# Designing a minibinder against an HSR domain-containing protein

The target is an HSR domain-containing protein from Eutheria.

Target sequence: MFTLTKALEKALLQHFIYMKVNITYAINKPFPFFEALRDKSFITERMYKESLEACQNLVPLSKVVHNILTSLEQTFHPSVLLTLFSKVNLREYPSLVAIFRSFRNGNVVSPILVTCAVVLQ

Starting binder sequence: GEEEEEEEERAARLLRAAIRLLQRADRDLDDMLENIGDDDEDDDEAFEELLAMFFRALILIHSLAQFLERIARRRRRRRRR

Folding the sequences together gives this model.
């Protein structure tokens, strides 16, 4: 029971790590990415402020975003995907749409459906 | 026994229903993506709810499939001489 839930969480995390660079470059402006994560408590207020200050100090956005995603990786909970792939974010970051689809169809979902076909025979 | 077979059949029916829900949620999500430019806040809440339902269905599917796989493996072992 818990093992089953942990296996799915691990698959989602592995796919998140696999797509991390793609997500990084999809986030091509700070708003609303940083605010959405702060508002849902996926990053601390300190991390939020440091990220905005880094952008103000002309640190490349991709480095700031990659750092945030690395933090999310270390504290990964699948509910962060609800925030990352919100309709607002998908509208504001169109490159995120293909990544979103990969979470629904890729390495996570297909193996589960194959198992279903076997057990339902 | 008889009770275990009934439980297995019930789980299989639930699994099939959960797969249909996942597929429906997947289609509905794609339909909403076609209208992603709309600025309707009700659509934003509906999208989040639908995505949450997609993942909850996926969790349920995974749980039911593992349960049925364990039963099938146990049955195969008992029937191998």

All structures here are computed, as is every verdict on whether binding rises, falls or holds; nothing is measured.

## The binder's helices and connecting loop

Q: What does p.Ile59Phe do in the binder's second helix?

A: The modelled interface improves, and this variant becomes the running best. Ile59 packs only against target Leu8, whereas Phe59 also reaches Thr5, Glu9, Leu12 and Pro78. The broad ring probably covers surface that isoleucine leaves exposed.

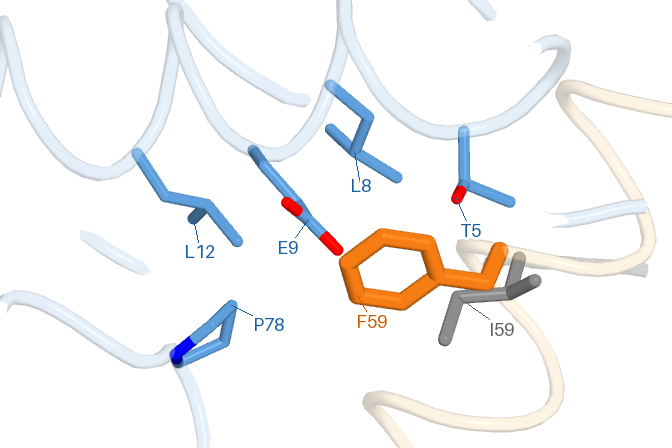
Binder p.Ile59Phe beside target Leu8, Leu12 and Pro78, with the old side chain gray, the new one orange and target residues blue. Throughout, dashed lines are the polar contacts of just the one model drawn; the text follows the consensus of the predictions, so the two can differ.

Q: With Phe59 kept, how do p.Leu29Glu, p.Asp30Pro, p.Asp43Met and p.Phe54Gln fare?

A: Predicted binding is greatly reduced, and no reliable complex emerges. The replacements remove side chains that pack on target Phe100 and Arg104 or form salt bridges with Lys87, Arg101 and Arg104. Proline may also disrupt the first helix.

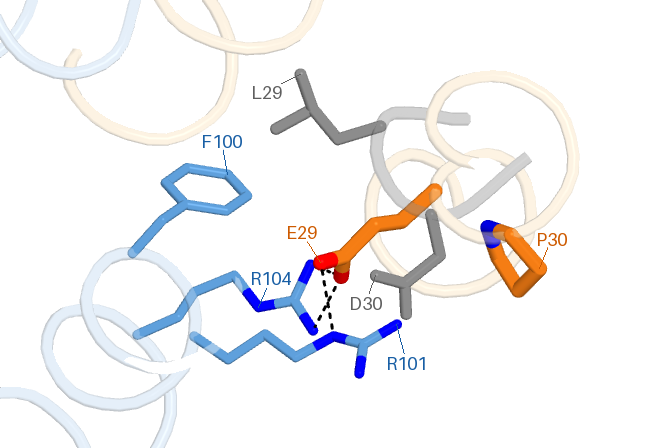
Binder p.Leu29Glu and p.Asp30Pro with target Phe100, Arg101 and Arg104.

Q: What about p.Ala12Met, p.Arg16Trp, p.Phe47Thr and p.Phe54Glu?

A: The modelled interface deteriorates sharply, leaving the binder's placement uncertain. In the running best, Phe47 lies against target Ser86, Lys87, Leu90 and Phe100, and Phe54 against Arg104. Losing both rings is a plausible cause, though the first-helix replacements near target Leu120 may contribute.

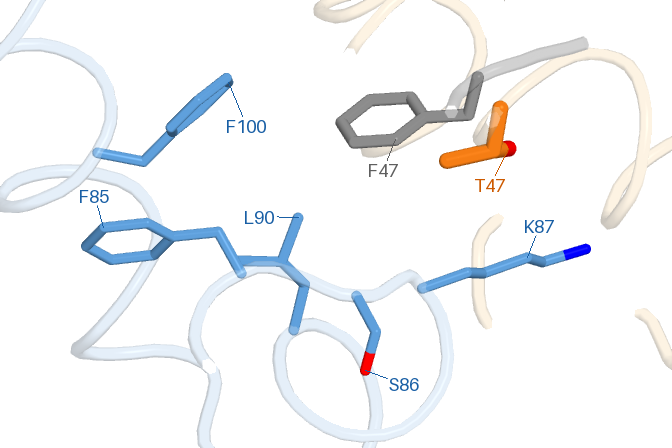
Binder p.Phe47Thr with target Lys87, Leu90 and Phe100.

Q: What follows from p.Ala12Lys, p.Leu22Phe, p.Phe59Ile and p.Leu68Val?

A: Together they are predicted to weaken binding. Lys12 gains packing on target Leu120, and Phe22 on Val109 and Leu113, while Val68 keeps Val119. Position 59, however, retreats to target Leu8 alone, which probably undoes the earlier gain.

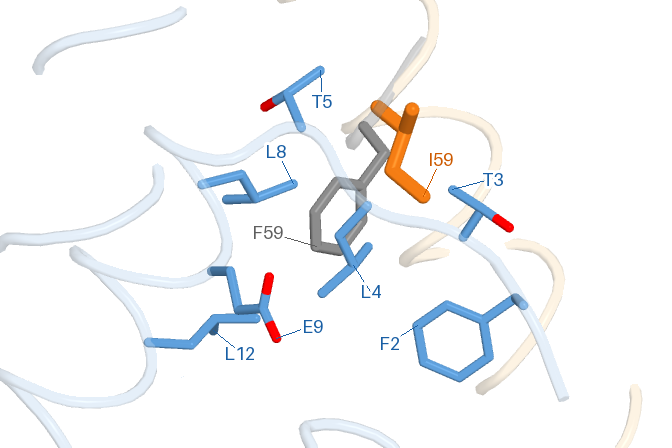
Binder p.Phe59Ile with target Thr5, Leu8, Glu9 and Leu12.

Q: Does p.Glu48Asp make a difference?

A: Predicted binding is essentially unchanged, so Glu48 stays. Glutamate only grazes target Lys40; the shorter aspartate packs on Ser86 and hydrogen-bonds to the Lys87 backbone. Binder Asp44 also engages target Lys87 and Arg91 as Asp43 loses packing, but the rearrangement brings no clear benefit.

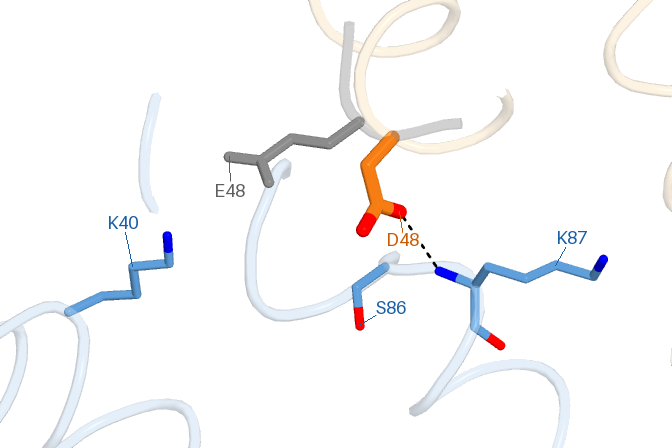
Binder p.Glu48Asp with target Lys40, Ser86 and Lys87.

Q: How does the binder take p.Asp30Ser, p.Ile36Leu, p.Phe54His and p.Ile61Ala?

A: Predicted binding falls steeply. Leu36, in the loop, adds target Lys87, His54 keeps Arg104, and Ala61 meets Leu113. But Ser30 trades salt bridges with target Arg101 and Arg104 for a hydrogen bond to Arg104, and binder Leu58 loses target Val109 and Ile112. Both charge pairing and nonpolar packing may suffer.

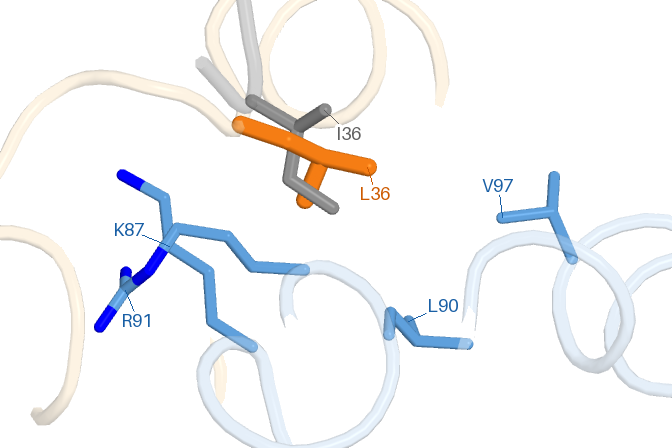
Binder p.Ile36Leu with target Lys87, Leu90 and Arg91.

Q: And p.Arg16Ala, p.Asp30Ala, p.Asp39Asn and p.Asp44Ser?

A: These are predicted to weaken binding severely, with no dependable binding arrangement. They remove Arg16's packing on target Leu120 and strip negative charges facing target Lys87, Arg91, Arg101 and Arg104. That positive surface probably favors acidic partners, although no single replacement can be blamed.

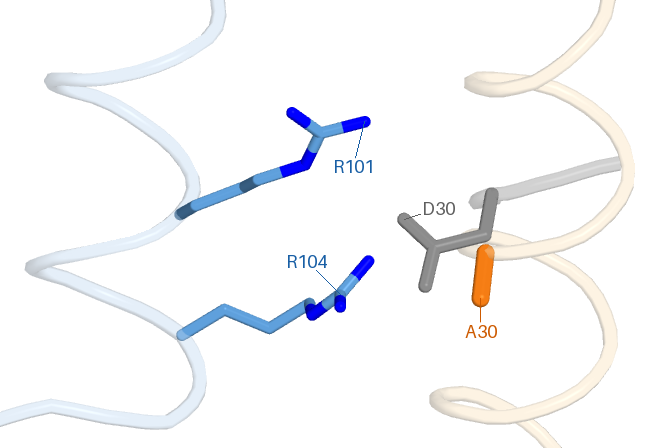
Binder p.Asp30Ala with target Arg101 and Arg104.

## Along the second helix

Q: What happens with p.Leu58Val alone?

A: The modelled interface deteriorates greatly. Leucine bridges target Leu8, Val109 and Ile112, while valine reaches only Leu8. Neighboring binder residues 52, 55 and 59 lose contacts too. Both side chains are nonpolar, so reach and shape seem to matter here.

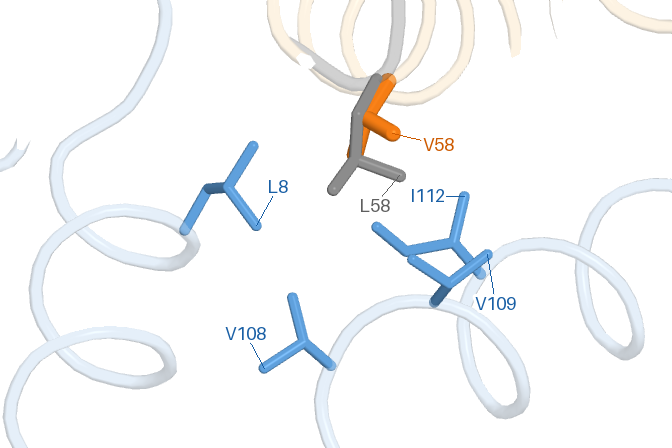
Binder p.Leu58Val with target Leu8, Val109 and Ile112.

Q: What is the effect of p.Phe47Gln?

A: Predicted binding is much reduced. Glutamine hydrogen-bonds to the backbone of target Phe85 and Lys87, but gives up the ring's packing on Ser86, Leu90 and Phe100. Polar bonds apparently cannot repay that loss in a largely nonpolar pocket.

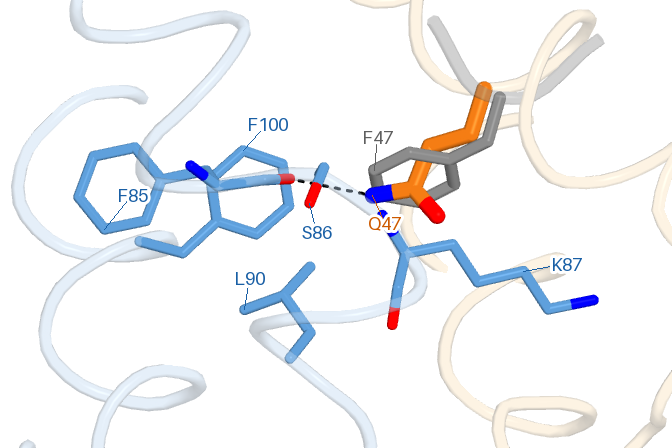
Binder p.Phe47Gln with target Phe85, Lys87, Leu90 and Phe100.

Q: How does p.Ala72Gln, farther along the helix, perform?

A: Predicted binding holds about level, and Ala72 remains. Alanine has no consistent partner, whereas glutamine packs on target Val119 and hydrogen-bonds to its backbone. A bond at this edge may gain little over one to water.

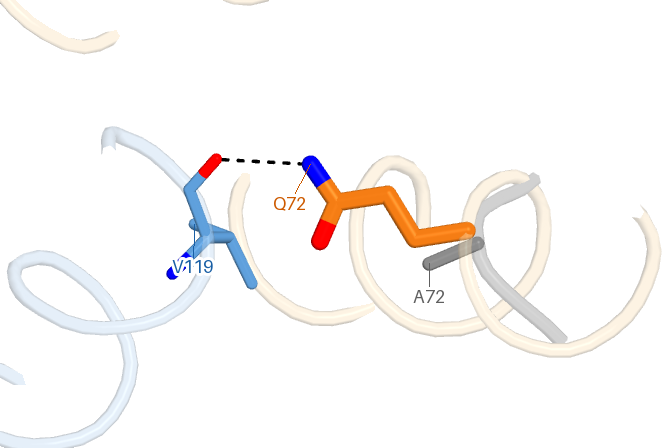
Binder p.Ala72Gln with target Val119.

Q: What comes of p.Glu48Gln, p.Phe55Leu, p.Leu58Met and p.Phe59His?

A: The modelled interface deteriorates. Gln48 finds target Leu82, Leu55 swaps Leu81 for Phe2, and Met58 exchanges Ile112 for Val108. His59 contacts target Leu4 and the Thr5 backbone instead of the patch around Leu8, Leu12 and Pro78. Its smaller, more polar ring may suit that patch poorly, though its effect is not isolated.

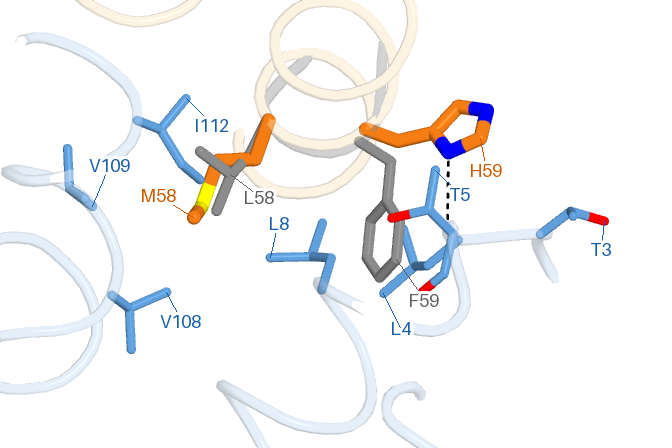
Binder p.Phe59His and p.Leu58Met with target Leu4, Thr5, Leu8, Val108 and Ile112.

Q: Where do p.Asp26Gln, p.Asp43Gly, p.Phe59Leu and p.Glu69Lys lead?

A: Predicted binding is reduced. Gln26 still hydrogen-bonds to target Arg104, but its salt bridge is gone, as is position 43's with Lys87. Lys69 adds target Thr115. Leu59 keeps only target Thr5 and Leu8, again suggesting that this site prefers phenylalanine's breadth.

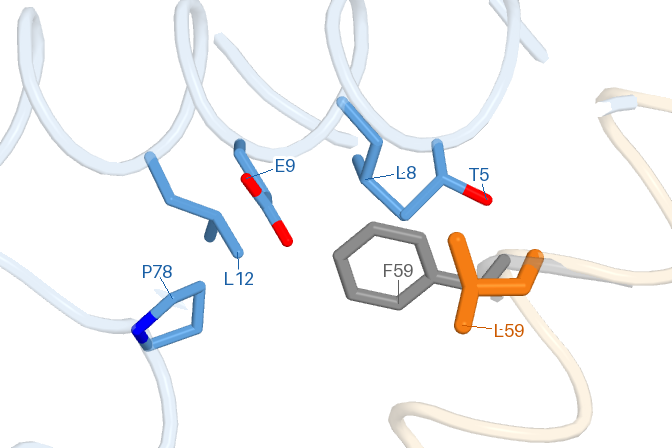
Binder p.Phe59Leu with target Thr5, Leu8, Leu12 and Pro78.

Q: What does p.Phe47Met do?

A: It is predicted to weaken binding greatly. Methionine retains target Lys87 and Phe100 but misses Ser86 and Leu90. As it is nonpolar too, the pocket appears to need the bulk and flat shape of a ring.

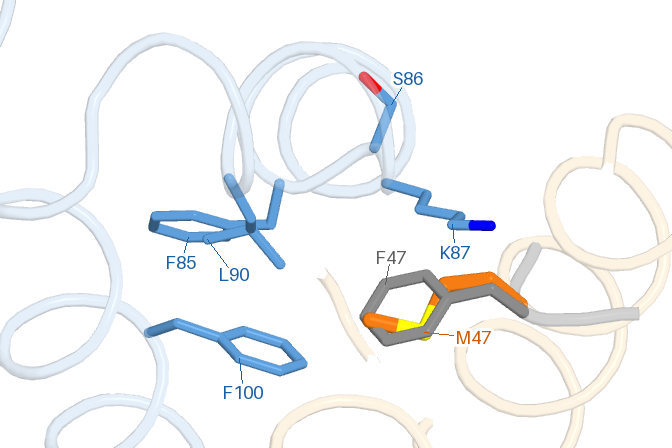
Binder p.Phe47Met with target Ser86, Lys87, Leu90 and Phe100.

Q: How do p.Asp26Ser, p.Asp39Glu, p.Phe47Trp and p.Phe54Trp compare?

A: Predicted binding is about unchanged, and none is carried forward. Trp47 preserves the pocket contacts and adds a hydrogen bond to the target Phe85 backbone, while Trp54 extends from Arg104 to Val109. Positions 26 and 39 lose salt bridges to target Arg104 and Arg91, so gains and losses may cancel.

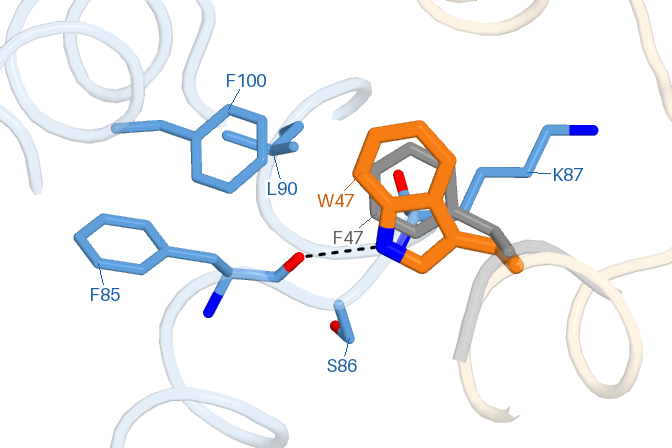
Binder p.Phe47Trp with target Phe85, Lys87, Leu90 and Phe100.

## Across both helices

Q: What results from p.Ala12Lys, p.Asp38Ser, p.Glu48Asp and p.Phe54Trp?

A: Predicted binding is improved, and all four enter the running best. Lys12 packs on target Leu120, Ser38 makes a backbone hydrogen bond with Arg91, Asp48 engages Ser86 and Lys87, and Trp54's larger ring spans Arg104 and Val109. Binder Asp44 takes over from Asp43, pairing with target Lys87 and also Arg91. Asp48 alone was neutral, and the others are never isolated, so the credit belongs to the set.

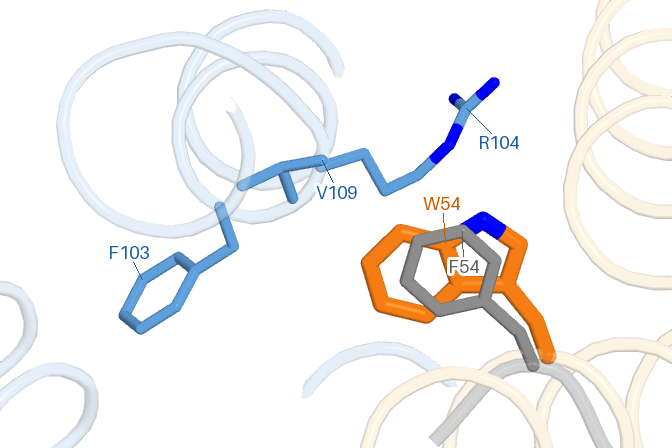
Binder p.Phe54Trp with target Phe103, Arg104 and Val109.

Q: On this new background, what do p.Ile19Val, p.Leu29Met, p.Leu33Met and p.Ile61Val do?

A: The modelled interface is no better or worse, and the running best stands. Met29 packs more closely on target Phe100 and Arg104, Met33 keeps Val97 and Phe100, Val19 loosens from Cys116, and Val61 stays marginal. These positions seem to tolerate modest nonpolar swaps.

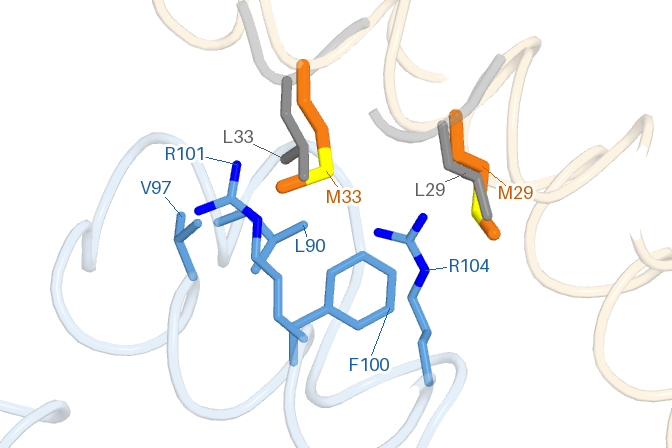
Binder p.Leu33Met and p.Leu29Met with target Val97, Phe100 and Arg104.

Q: What about p.Ile19Phe, p.Asp26Met, p.Leu58Phe and p.Glu69Ile?

A: Predicted binding drops sharply. Met26 loses the salt bridge and backbone hydrogen bond with target Arg104, Phe19 shifts from Cys116 to Leu113, and Ile69 remains peripheral. Phe58 adds target Val108 and Val109, but binder Trp54 loses Val109. Crowding and the lost charge are both possible causes.

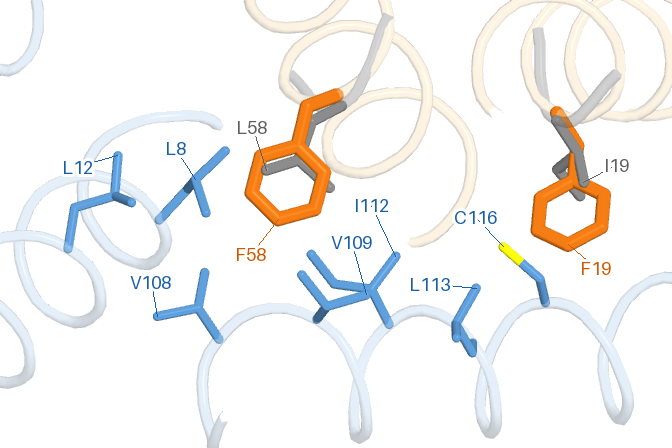
Binder p.Leu58Phe and p.Ile19Phe with target Val108, Val109, Leu113 and Cys116.

Q: How do p.Leu15Glu, p.Phe47Trp, p.Gln66Val and p.Arg70Ile fare?

A: The modelled interface deteriorates. Trp47 again fills its pocket, and positions 66 and 70 remain near target Leu4. Glu15, however, abandons target Cys116 and Leu120, and binder Lys12, Arg16 and Ile19 lose their packing there too. A charge on this nonpolar patch is the likeliest explanation.

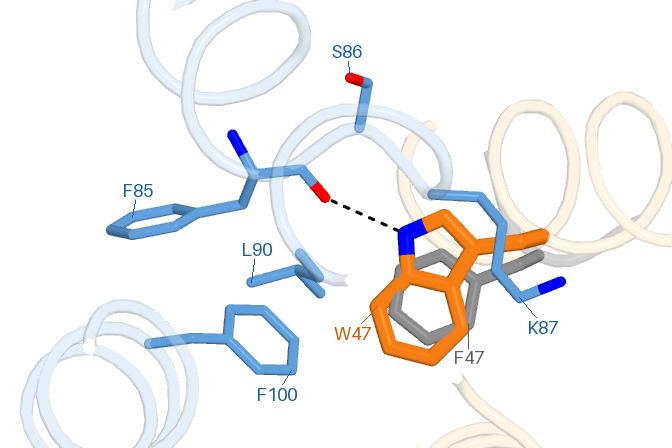
Binder p.Phe47Trp with target Ser86, Lys87, Leu90 and Phe100.

Q: What does p.Ala72Gln do on this background?

A: Predicted binding is again about unchanged, so it is not kept. Gln72 makes the same contacts with target Val119 as before, while binder His62 loses its hydrogen bond to the target Leu4 backbone.

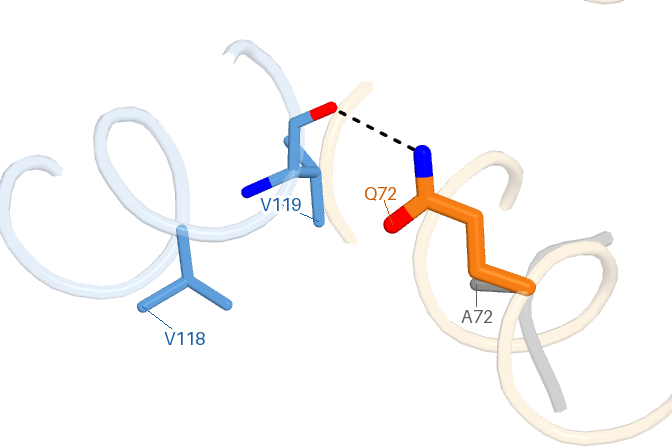
Binder p.Ala72Gln with target Val118 and Val119.

## What the target wants

The best design overall carries p.Ala12Lys, p.Asp38Ser, p.Glu48Asp, p.Phe54Trp and p.Ile59Phe. Its interface is modelled with confidence, and its predicted binding is improved over the start.

Final binder sequence: GEEEEEEEERAKRLLRAAIRLLQRADRDLDDMLENIGSDDEDDDEAFDELLAMWFRALFLIHSLAQFLERIARRRRRRRRR

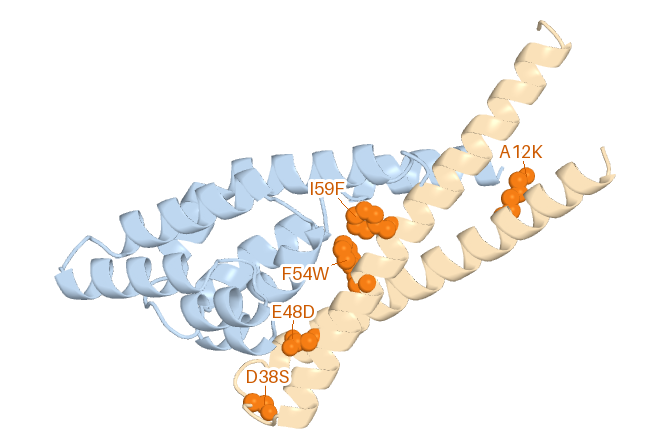
The final complex, with the target pale blue, the binder pale orange and side chains that differ from the start as orange spheres.

The predictions favor a well-fitted nonpolar face on the binder's second helix. Single replacements give the clearest evidence: phenylalanine at 59 over target Leu8, Leu12 and Pro78; leucine at 58 against Leu8 and Ile112; and an aromatic ring at 47 against Leu90 and Phe100, where tryptophan also appears to fit.

Combined variants suggest a large aromatic at binder position 54, by target Arg104 and Val109, and a nonpolar residue at 15, by Cys116 and Leu120. They also favor keeping acidic side chains facing the target's positive surface, as Asp26 and Asp30 do at Arg104 and Asp44 does at Lys87 and Arg91.

The predictions argue against shortening binder Leu58, removing the ring at 47 or 59, placing a charge at 15, or stripping several acids at once. Extra contacts at the edge, as at position 72, bring no clear predicted gain.